The surface covered by the binder was a stretch of helices and short loops, rich in lysine and arginine, on the pentacotripeptide-repeat region of a PRORP domain-containing protein from Mesangiospermae. An 80-residue minibinder lay against it, chiefly through its first two helices. All structures and outcomes here are predictions, with no affinity measurements behind them.

Target sequence: MEERGISPSKVTYTILIDTFVRSGNMEKAFELHSSMEKSGLTTDVYTYGVLIHGLCITGNMKDALKLFRVMSEKQLNPNDVIYNTMIYGYCKQGSSYRALRLLKEMQDNGMVPNIASYALTIDILCKDGKLLEAEDMLAKMLGSGMKPSDSIYSTISKAKHKDILKVDIME

Starting binder: SSEKQEELFEVEEALDDAFEKNPEVYKEYEKVVEKARKAGGSKGIEKLIKILKEKLPEIYKENKGNIIEYLNQRVLSKAQ

Predicted structure:
């Protein structure tokens, strides 16, 4: 493409970056991102989202968070899709603390987490024995006007019975 | 600056690792964060620093020069 003396457009870079991310080649994706910036093209919210998504799928949550924070310093606000992607990544790693903290950050910034983000975070909080945090999350979900699924109520009810039994046996 | 943001990110990572391993410390810390965000003020910073000094002294020592800025910019800034 550059052999014709025509520099790729921002759209072309984003498509190529997305292609390499989908194929699992994060090294090439970041090479292209670097080339994009060297040619004077600014990285937008969509391209950051593609890179962050790739890092989250490959389990590189440290790098994902680093890039997520770079967005904020460049005055680019992460959108609800990027937040939900990060929360999903932390939930998959079993990090209830990081998922909860980022979900709260999303809310403090005026965004509403989607039903999947609430459900995944409640599930991992319950698995970690953080019942009070899970119940607080359910209350926030209700307060935002969302209707929790029966599976969310079942997850919390199951955790309540497990917690009560734990106190009776172990103190 | 880019160097400062890297330093603040390293503080964030170190604290996230420690809180994940020490949920009781996280509970105490988050209570103070919640209060400080509602009240808005520097008293919250002093209490948070005290918790970090007492409960996570290695992280406090390693990040002493950046702790206050991290707390102001990444933890309490939304209360302002």
């Amino acid at each position: 493409m550059e052999e014709r003396g025509i520099s790729p457009s921002k759209v072309t870079y984003t498509i190529l970056i997305d292609t390499f991310v989908r194929s699992g080649n994060m090294e090439k994706a970041f090479e292209l991102h670097s080339s994009m910036e060297k040619s004077g093209l600014t990285t937008d919210v969509y391209t950051y989202g593609v890179l962050i998504h790739g890092l989250c799928i490959t389990g590189n949550m440290k790098d994902a968070l680093k890039l997520f924070r770079v967005m904020s310093e460049k005055q680019l606000n992460p959108n609800d899709v990027i937040y939900n992607t990060m929360i999903y990544g932390y939930c998959k790693q079993g990090s209830s603390y990081r998922a909860l903290r980022l979900l709260k950050e999303m809310q403090d910034n005026g965004m509403v987490p989607n039903i999947a983000s609430y459900a995944l975070t409640i599930d991992i909080l319950c698995k970690d024995g953080k019942l009070l945090e899970a119940e607080d999350m359910l209350a926030k979900m209700l307060g935002s006007g969302m209707k929790p699924s029966d599976s969310i109520y079942s997850t919390i009810s199951k955790a309540k019975h497990k917690d009560i039994l734990k106190v009776d046996i172990m103190e | 600056s880019s160097e400062k943001q890297e330093e603040l990110f390293e503080v964030e990572e170190a604290l996230d690792d420690a809180f994940e391993k020490n949920p009781e410390v996280y509970k105490e810390y988050e209570k103070v964060v919640e209060k400080a965000r509602k009240a808005g003020g520097s008293k919250g910073i002093e209490k948070l620093i005290k918790i970090l000094k007492e409960k996570l002294p290695e992280i406090y020592k390693e990040n002493k020069g950046n702790i206050i800025e991290y707390l102001n910019q990444r933890v309490l800034s939304k209360a302002q």

Each mutant was made from, and compared with, the best design so far, called the baseline.

When F19A was modeled in the binder's first helix, the complex was destabilized. Phe19 had rested against the target's Tyr97. Alanine still touched that ring, but binder Asp16 lost its hydrogen bond and packing with it. A methyl group probably covered the tyrosine less well than a phenyl ring, and Phe19 was kept.

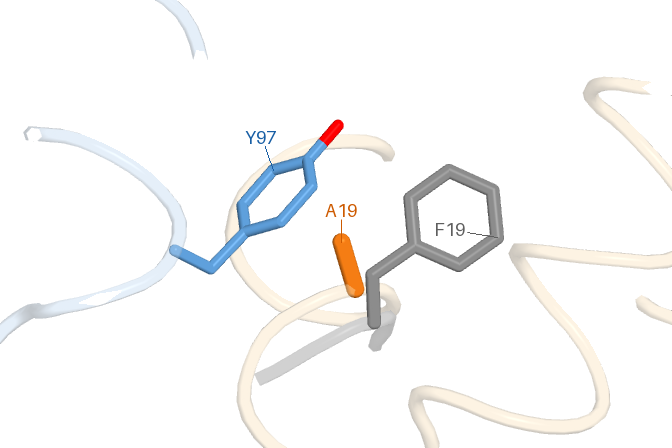
F19A beside target Tyr97, with the old side chain gray, the new one orange and target residues blue. These views use one predicted model apiece and draw its polar contacts as dashes; a bond that most other predictions lack is treated as absent in the text.

Taken on its own, E34D in the second helix appeared to be binding-neutral in the model. Glu34 had formed a salt bridge with target Lys104, whereas the shorter aspartate made no steady contact. That ion pair evidently contributed little, and the baseline stood.

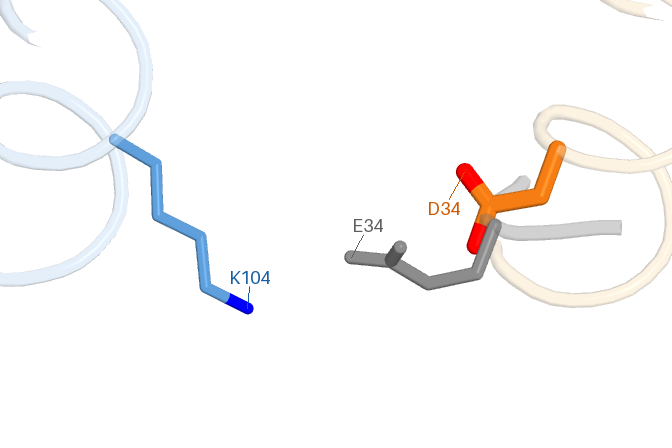
E34D and target Lys104.

Scoring E12W suggested much poorer binding to the target. Glu12, in the first helix, had packed against the target's Arg69 and Arg101 and formed salt bridges with both. With tryptophan, the binder could not be placed reliably. Replacing the carboxylate with a bulky neutral ring plausibly left both arginines short of a partner, and the substitution was dropped.

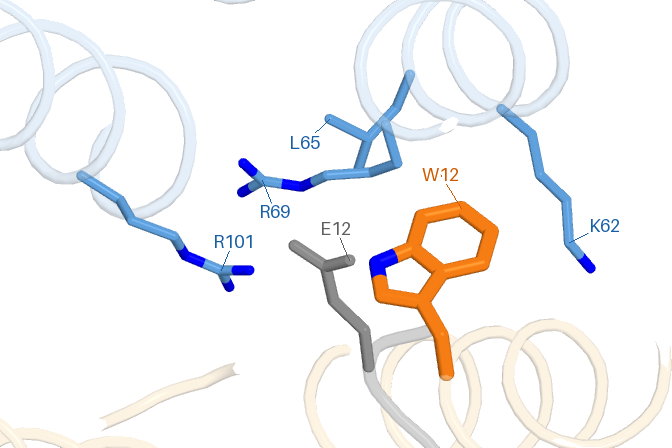
E12W with target Lys62, Leu65, Arg69 and Arg101.

When E13W was modeled in the first helix, the complex was stabilized. Glu13 had leaned only on target Lys62, but the indole reached Met61, Lys62, Leu65 and Arg98, and the residue gained a backbone hydrogen bond to Arg98. Lysine and arginine have long hydrocarbon stems, so even a basic patch can offer a ring a nonpolar bed. Binder Glu10 also paired with Lys62, and Glu20 gained contacts with target Ser95 and Ser96. These gains apparently outweighed the loss of the bridge from binder Glu12 to Arg101 and of Asp16's contacts with target Tyr97. This mutant became the baseline.

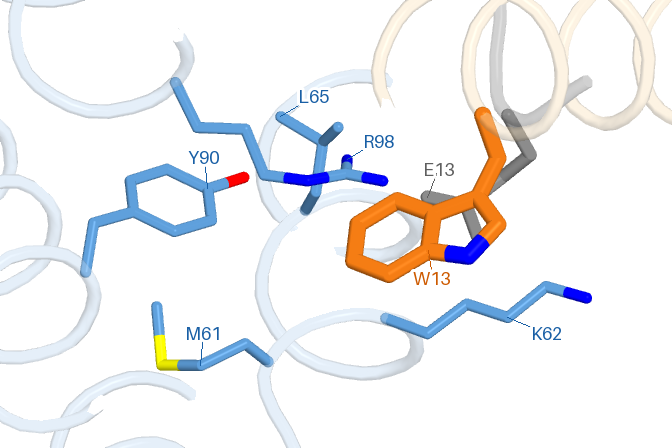
E13W with target Met61, Lys62, Leu65, Tyr90 and Arg98.

By itself, E6Y was predicted to disfavor binding. Glu6, early in the first helix, had formed a salt bridge with target Lys66, against which tyrosine merely packed. Binder Glu30 gained a bridge to target Arg101, while Glu20 lost its hydrogen bond to Ser96. Charge seemed more useful here than aromatic surface, and Glu6 stayed.

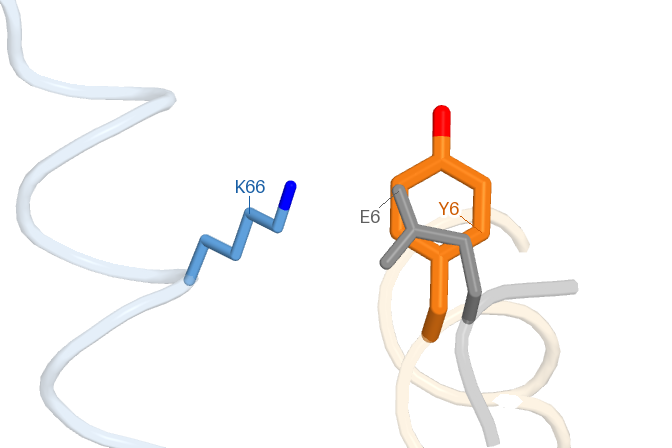
E6Y and target Lys66.

Scoring E12P suggested far weaker binding. The salt bridge from binder Glu12 to target Arg69 was forfeited, and no dependable arrangement of the complex emerged. Like tryptophan, proline removed the charge, and its missing amide hydrogen may also have disturbed the first helix. It was not retained.

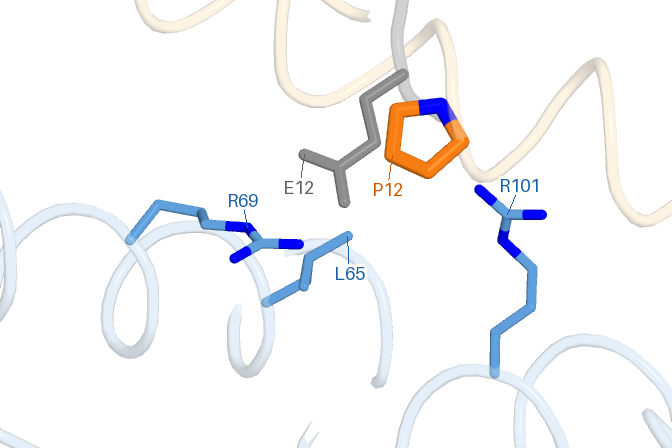
E12P with target Leu65, Arg69 and Arg101.

When Q5H, E12Y and E30W were modeled together, the complex was severely destabilized. In the baseline, binder Gln5 touched target Glu73, Glu12 paired with Arg69, and Glu30, in the second helix, had no steady partner. The mutant's placement was too uncertain to assign contacts. Losing Glu12 fitted the earlier results, but the three effects could not be separated, and the set was discarded.

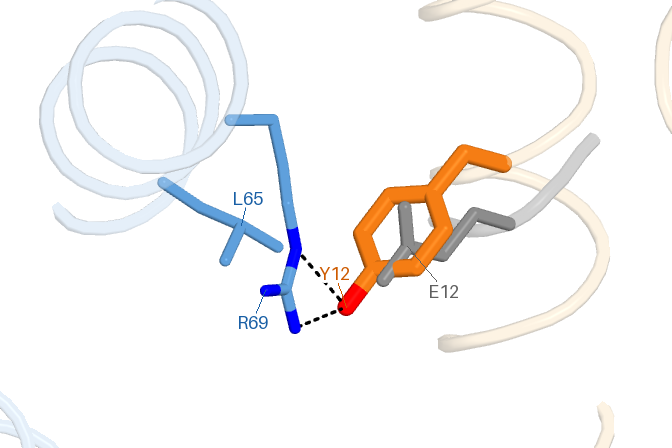
E12Y with target Leu65 and Arg69.

Taken alone, K27R appeared to favor binding in the prediction. Lys27, in the second helix, already formed a salt bridge with target Glu133. Arginine preserved it and added packing against the same residue, while binder Glu30 gained a bridge to target Arg101. The broad guanidinium group probably met the carboxylate more fully than an amine could. K27R joined E13W in the baseline.

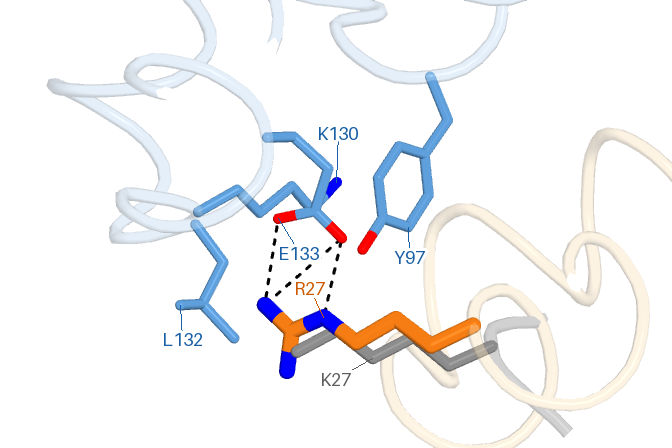
K27R with target Tyr97, Lys130, Leu132 and Glu133.

Scoring F9D, E20I and R74N together suggested much poorer binding. In the first helix, Phe9 had covered target Lys62, Leu65 and Lys66, while Glu20 had hydrogen-bonded to the backbone of Ser96, Tyr97 and Arg98 and paired with Lys130. Arg74, in the fifth helix, had bridged to target Glu73. No trustworthy binding mode remained. Aspartate lacks the ring's nonpolar surface and an isoleucine side chain cannot accept hydrogen bonds, so either might have been costly. None of the three was kept.

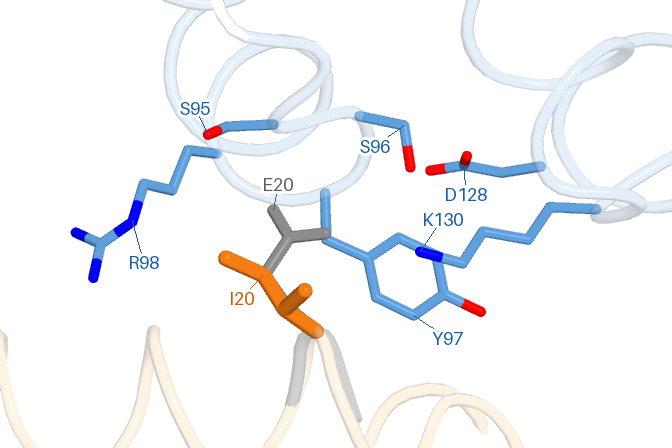
E20I, laid onto the earlier design's pose, with target Ser95, Ser96, Tyr97, Arg98, Asp128 and Lys130.

When Q5E, E12L and E34K were modeled together, the complex was destabilized. Binder Glu5 put an acid beside target Glu73, and Lys34 put a base near target Lys140. Leu12 only grazed Leu65 and Arg69, surrendering the salt bridge to the latter. Binder Arg37 and Arg74 also lost their bridges to target Asp108 and Glu73. Charge complementarity thus suffered in several places, with no single cause isolated, and the baseline was unchanged.

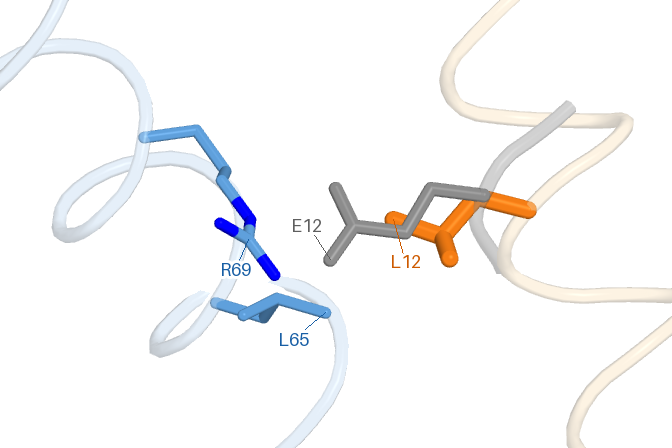
E12L with target Leu65 and Arg69.

On its own, K43E was predicted to be binding-neutral. Neither lysine nor glutamate at this third-helix position made steady contact with the target, which probably explained why a charge reversal mattered so little. Lys43 remained.

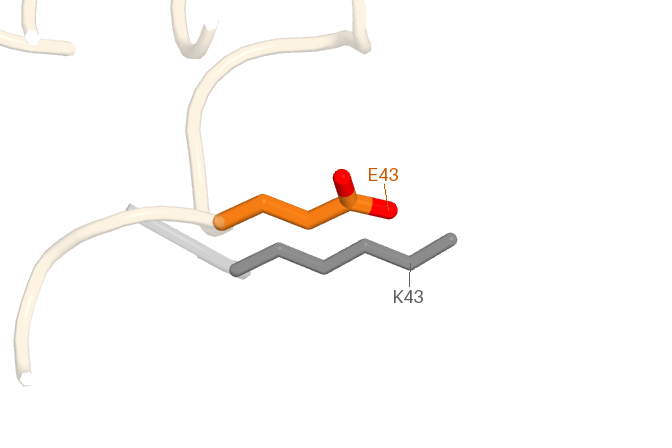
K43E, with no target residue close enough to be drawn.

Scoring Q73K suggested essentially unchanged binding. The binder's Gln73, in the fifth helix, had no lasting contact with the target, and the added positive charge found no partner either. The substitution was not carried forward.

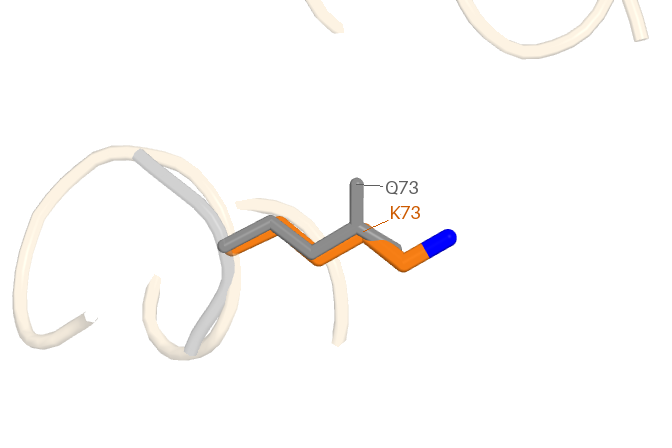
Q73K, with no target residue near enough to be shown.

When Q5Y, D16Y and A79N were modeled together, the complex was destabilized. The binder shifted on the target. Tyr5 left Glu73 for a nonpolar patch including Ile115, Leu120 and Ile152, and hydrogen-bonded to Ser149. Tyr16 met target Tyr46, Asn79 and Val81, where Asp16 had bridged to Arg98 and Arg101. The binder's own Asn79, in its terminal loop, touched Val112. These new contacts apparently did not repay those abandoned, and the mutant was set aside.

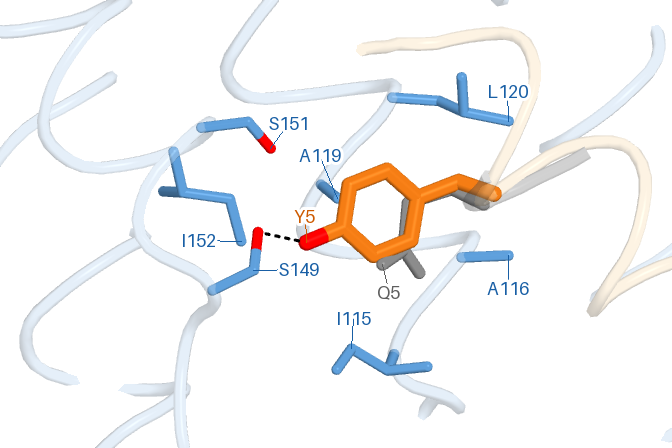
Q5Y, with the old binder laid onto the new pose, beside target Ile115, Ala116, Ala119, Leu120, Ser149 and Ile152.

Considered alone, V75I appeared binding-neutral in the model. Val75, in the fifth helix, had no steady target contact, and the extra carbon of isoleucine only brushed Arg101. Binder Arg74 gained packing on target Arg69 as Glu12 lost it, and gave up its bridge to Glu73. With no evident net gain, valine was kept.

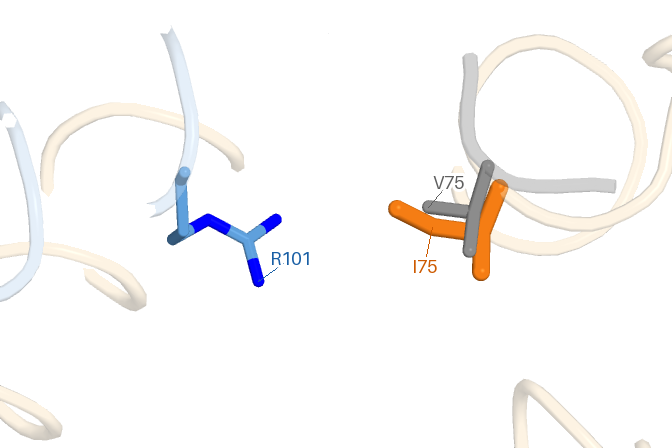
V75I and target Arg101.

Scoring S1M, W13E and R27E together suggested far poorer binding. The binder's terminal Met1 gained contacts with target Lys66 and Val70. Glu13 paired with Arg98 and still touched Lys62, but lacked the indole's reach to Met61 and Leu65. Glu27 lost the bridge to target Glu133, and binder Glu20 lost backbone bonds to Ser96 and Tyr97. Removing both earlier improvements probably explained the decline, in unknown shares, and the baseline held.

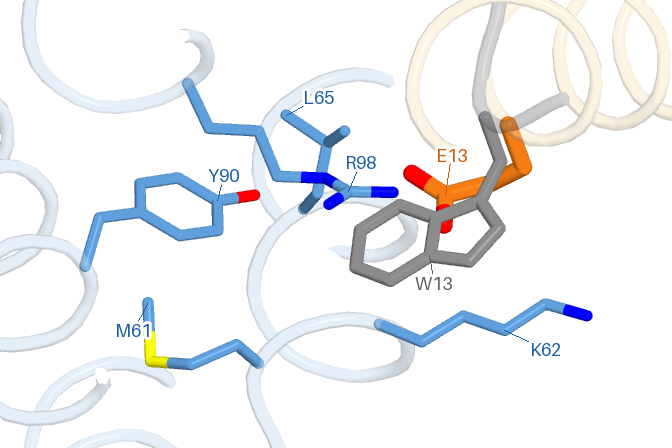
W13E with target Met61, Lys62, Leu65, Tyr90 and Arg98.

When W13D, R74W and A79R were modeled together, the complex was strongly destabilized. Binder Asp13 formed salt bridges with target Lys62 and Arg98 but gave up the tryptophan's packing. Trp74 made no steady contact, where arginine had paired with target Glu73, and Arg79 gained a bridge to Asp108. Although the substitutions were not isolated, the result again suggested that ion pairs could not replace the ring at position 13. The mutant was rejected.

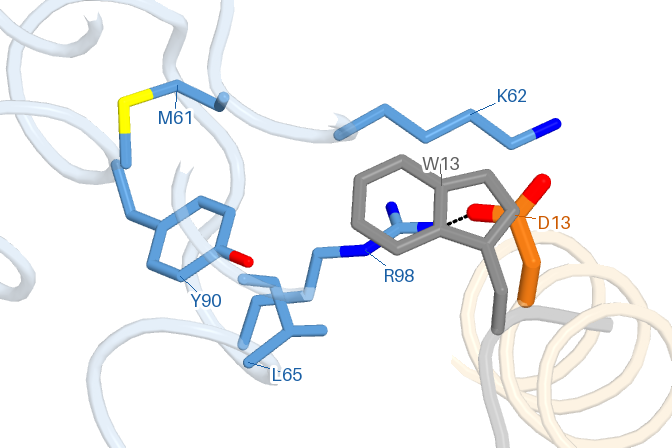
W13D with target Met61, Lys62, Leu65, Tyr90 and Arg98.

Taken together, Q5H, D16E and K61E were predicted to favor binding. Binder His5 packed on target Glu73 as glutamine had. Glu16, one methylene longer than aspartate, lay against both Arg98 and Arg101, though it kept a salt bridge only to Arg101. Position 61, in the binder's fourth helix, made no steady contact before or after. Binder Glu6 gained packing on target Lys66, while Glu12, Tyr26 and Arg74 each lost a contact. This mixed exchange did not clearly explain the gain or single out one substitution, and all three entered the baseline.

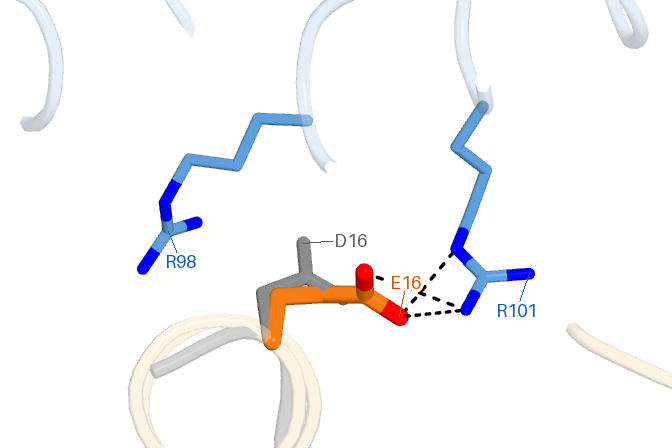
D16E with target Arg98 and Arg101.

That mutant was the best design overall. Carrying Q5H, E13W, D16E, K27R and K61E, it was predicted to bind far better than the starting binder, through a confidently modeled interface.

Final binder: SSEKHEELFEVEWALEDAFEKNPEVYREYEKVVEKARKAGGSKGIEKLIKILKEKLPEIYEENKGNIIEYLNQRVLSKAQ

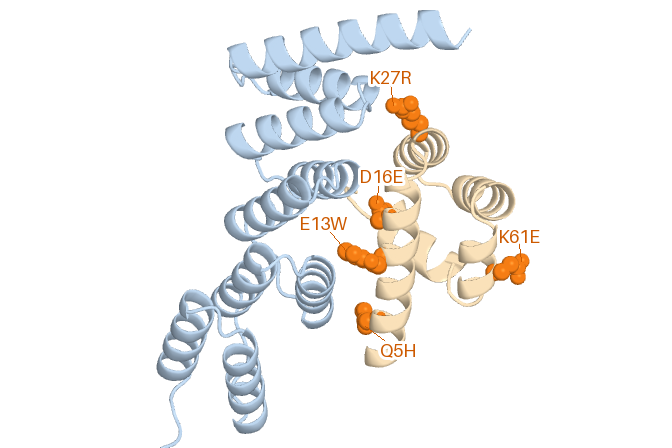
The final complex, with the target pale blue, the binder pale orange and side chains that differ from the start as orange spheres.

For this target, the predictions favored a first helix that set aromatic rings among acids. Binder Trp13 covered the target's Met61, Lys62, Leu65, Tyr90 and Arg98, with Phe9 alongside on Lys62, Leu65 and Lys66. Phenylalanine was also preferred to alanine at position 19. Among the acids, Glu12 opposite target Arg69 tolerated none of the replacements tried, and Glu6 suited Lys66 better than tyrosine did. Glu16 faced target Arg101, and Glu20 engaged the backbone from Ser96 to Arg98, although neither was tested alone. In the second helix, the predictions favored arginine at position 27 against target Glu133, supported by bridges from binder Glu30 to Arg101 and Lys104 and from Arg37 to Asp108.

The changes to avoid, by the same predictions, were removing the charge at position 6 or 12, shrinking the ring at position 19 and, on the evidence of combined substitutions, trading Trp13 for an acid or bringing like charges together. The single substitutions at binder positions 34, 43, 73 and 75 made little predicted difference.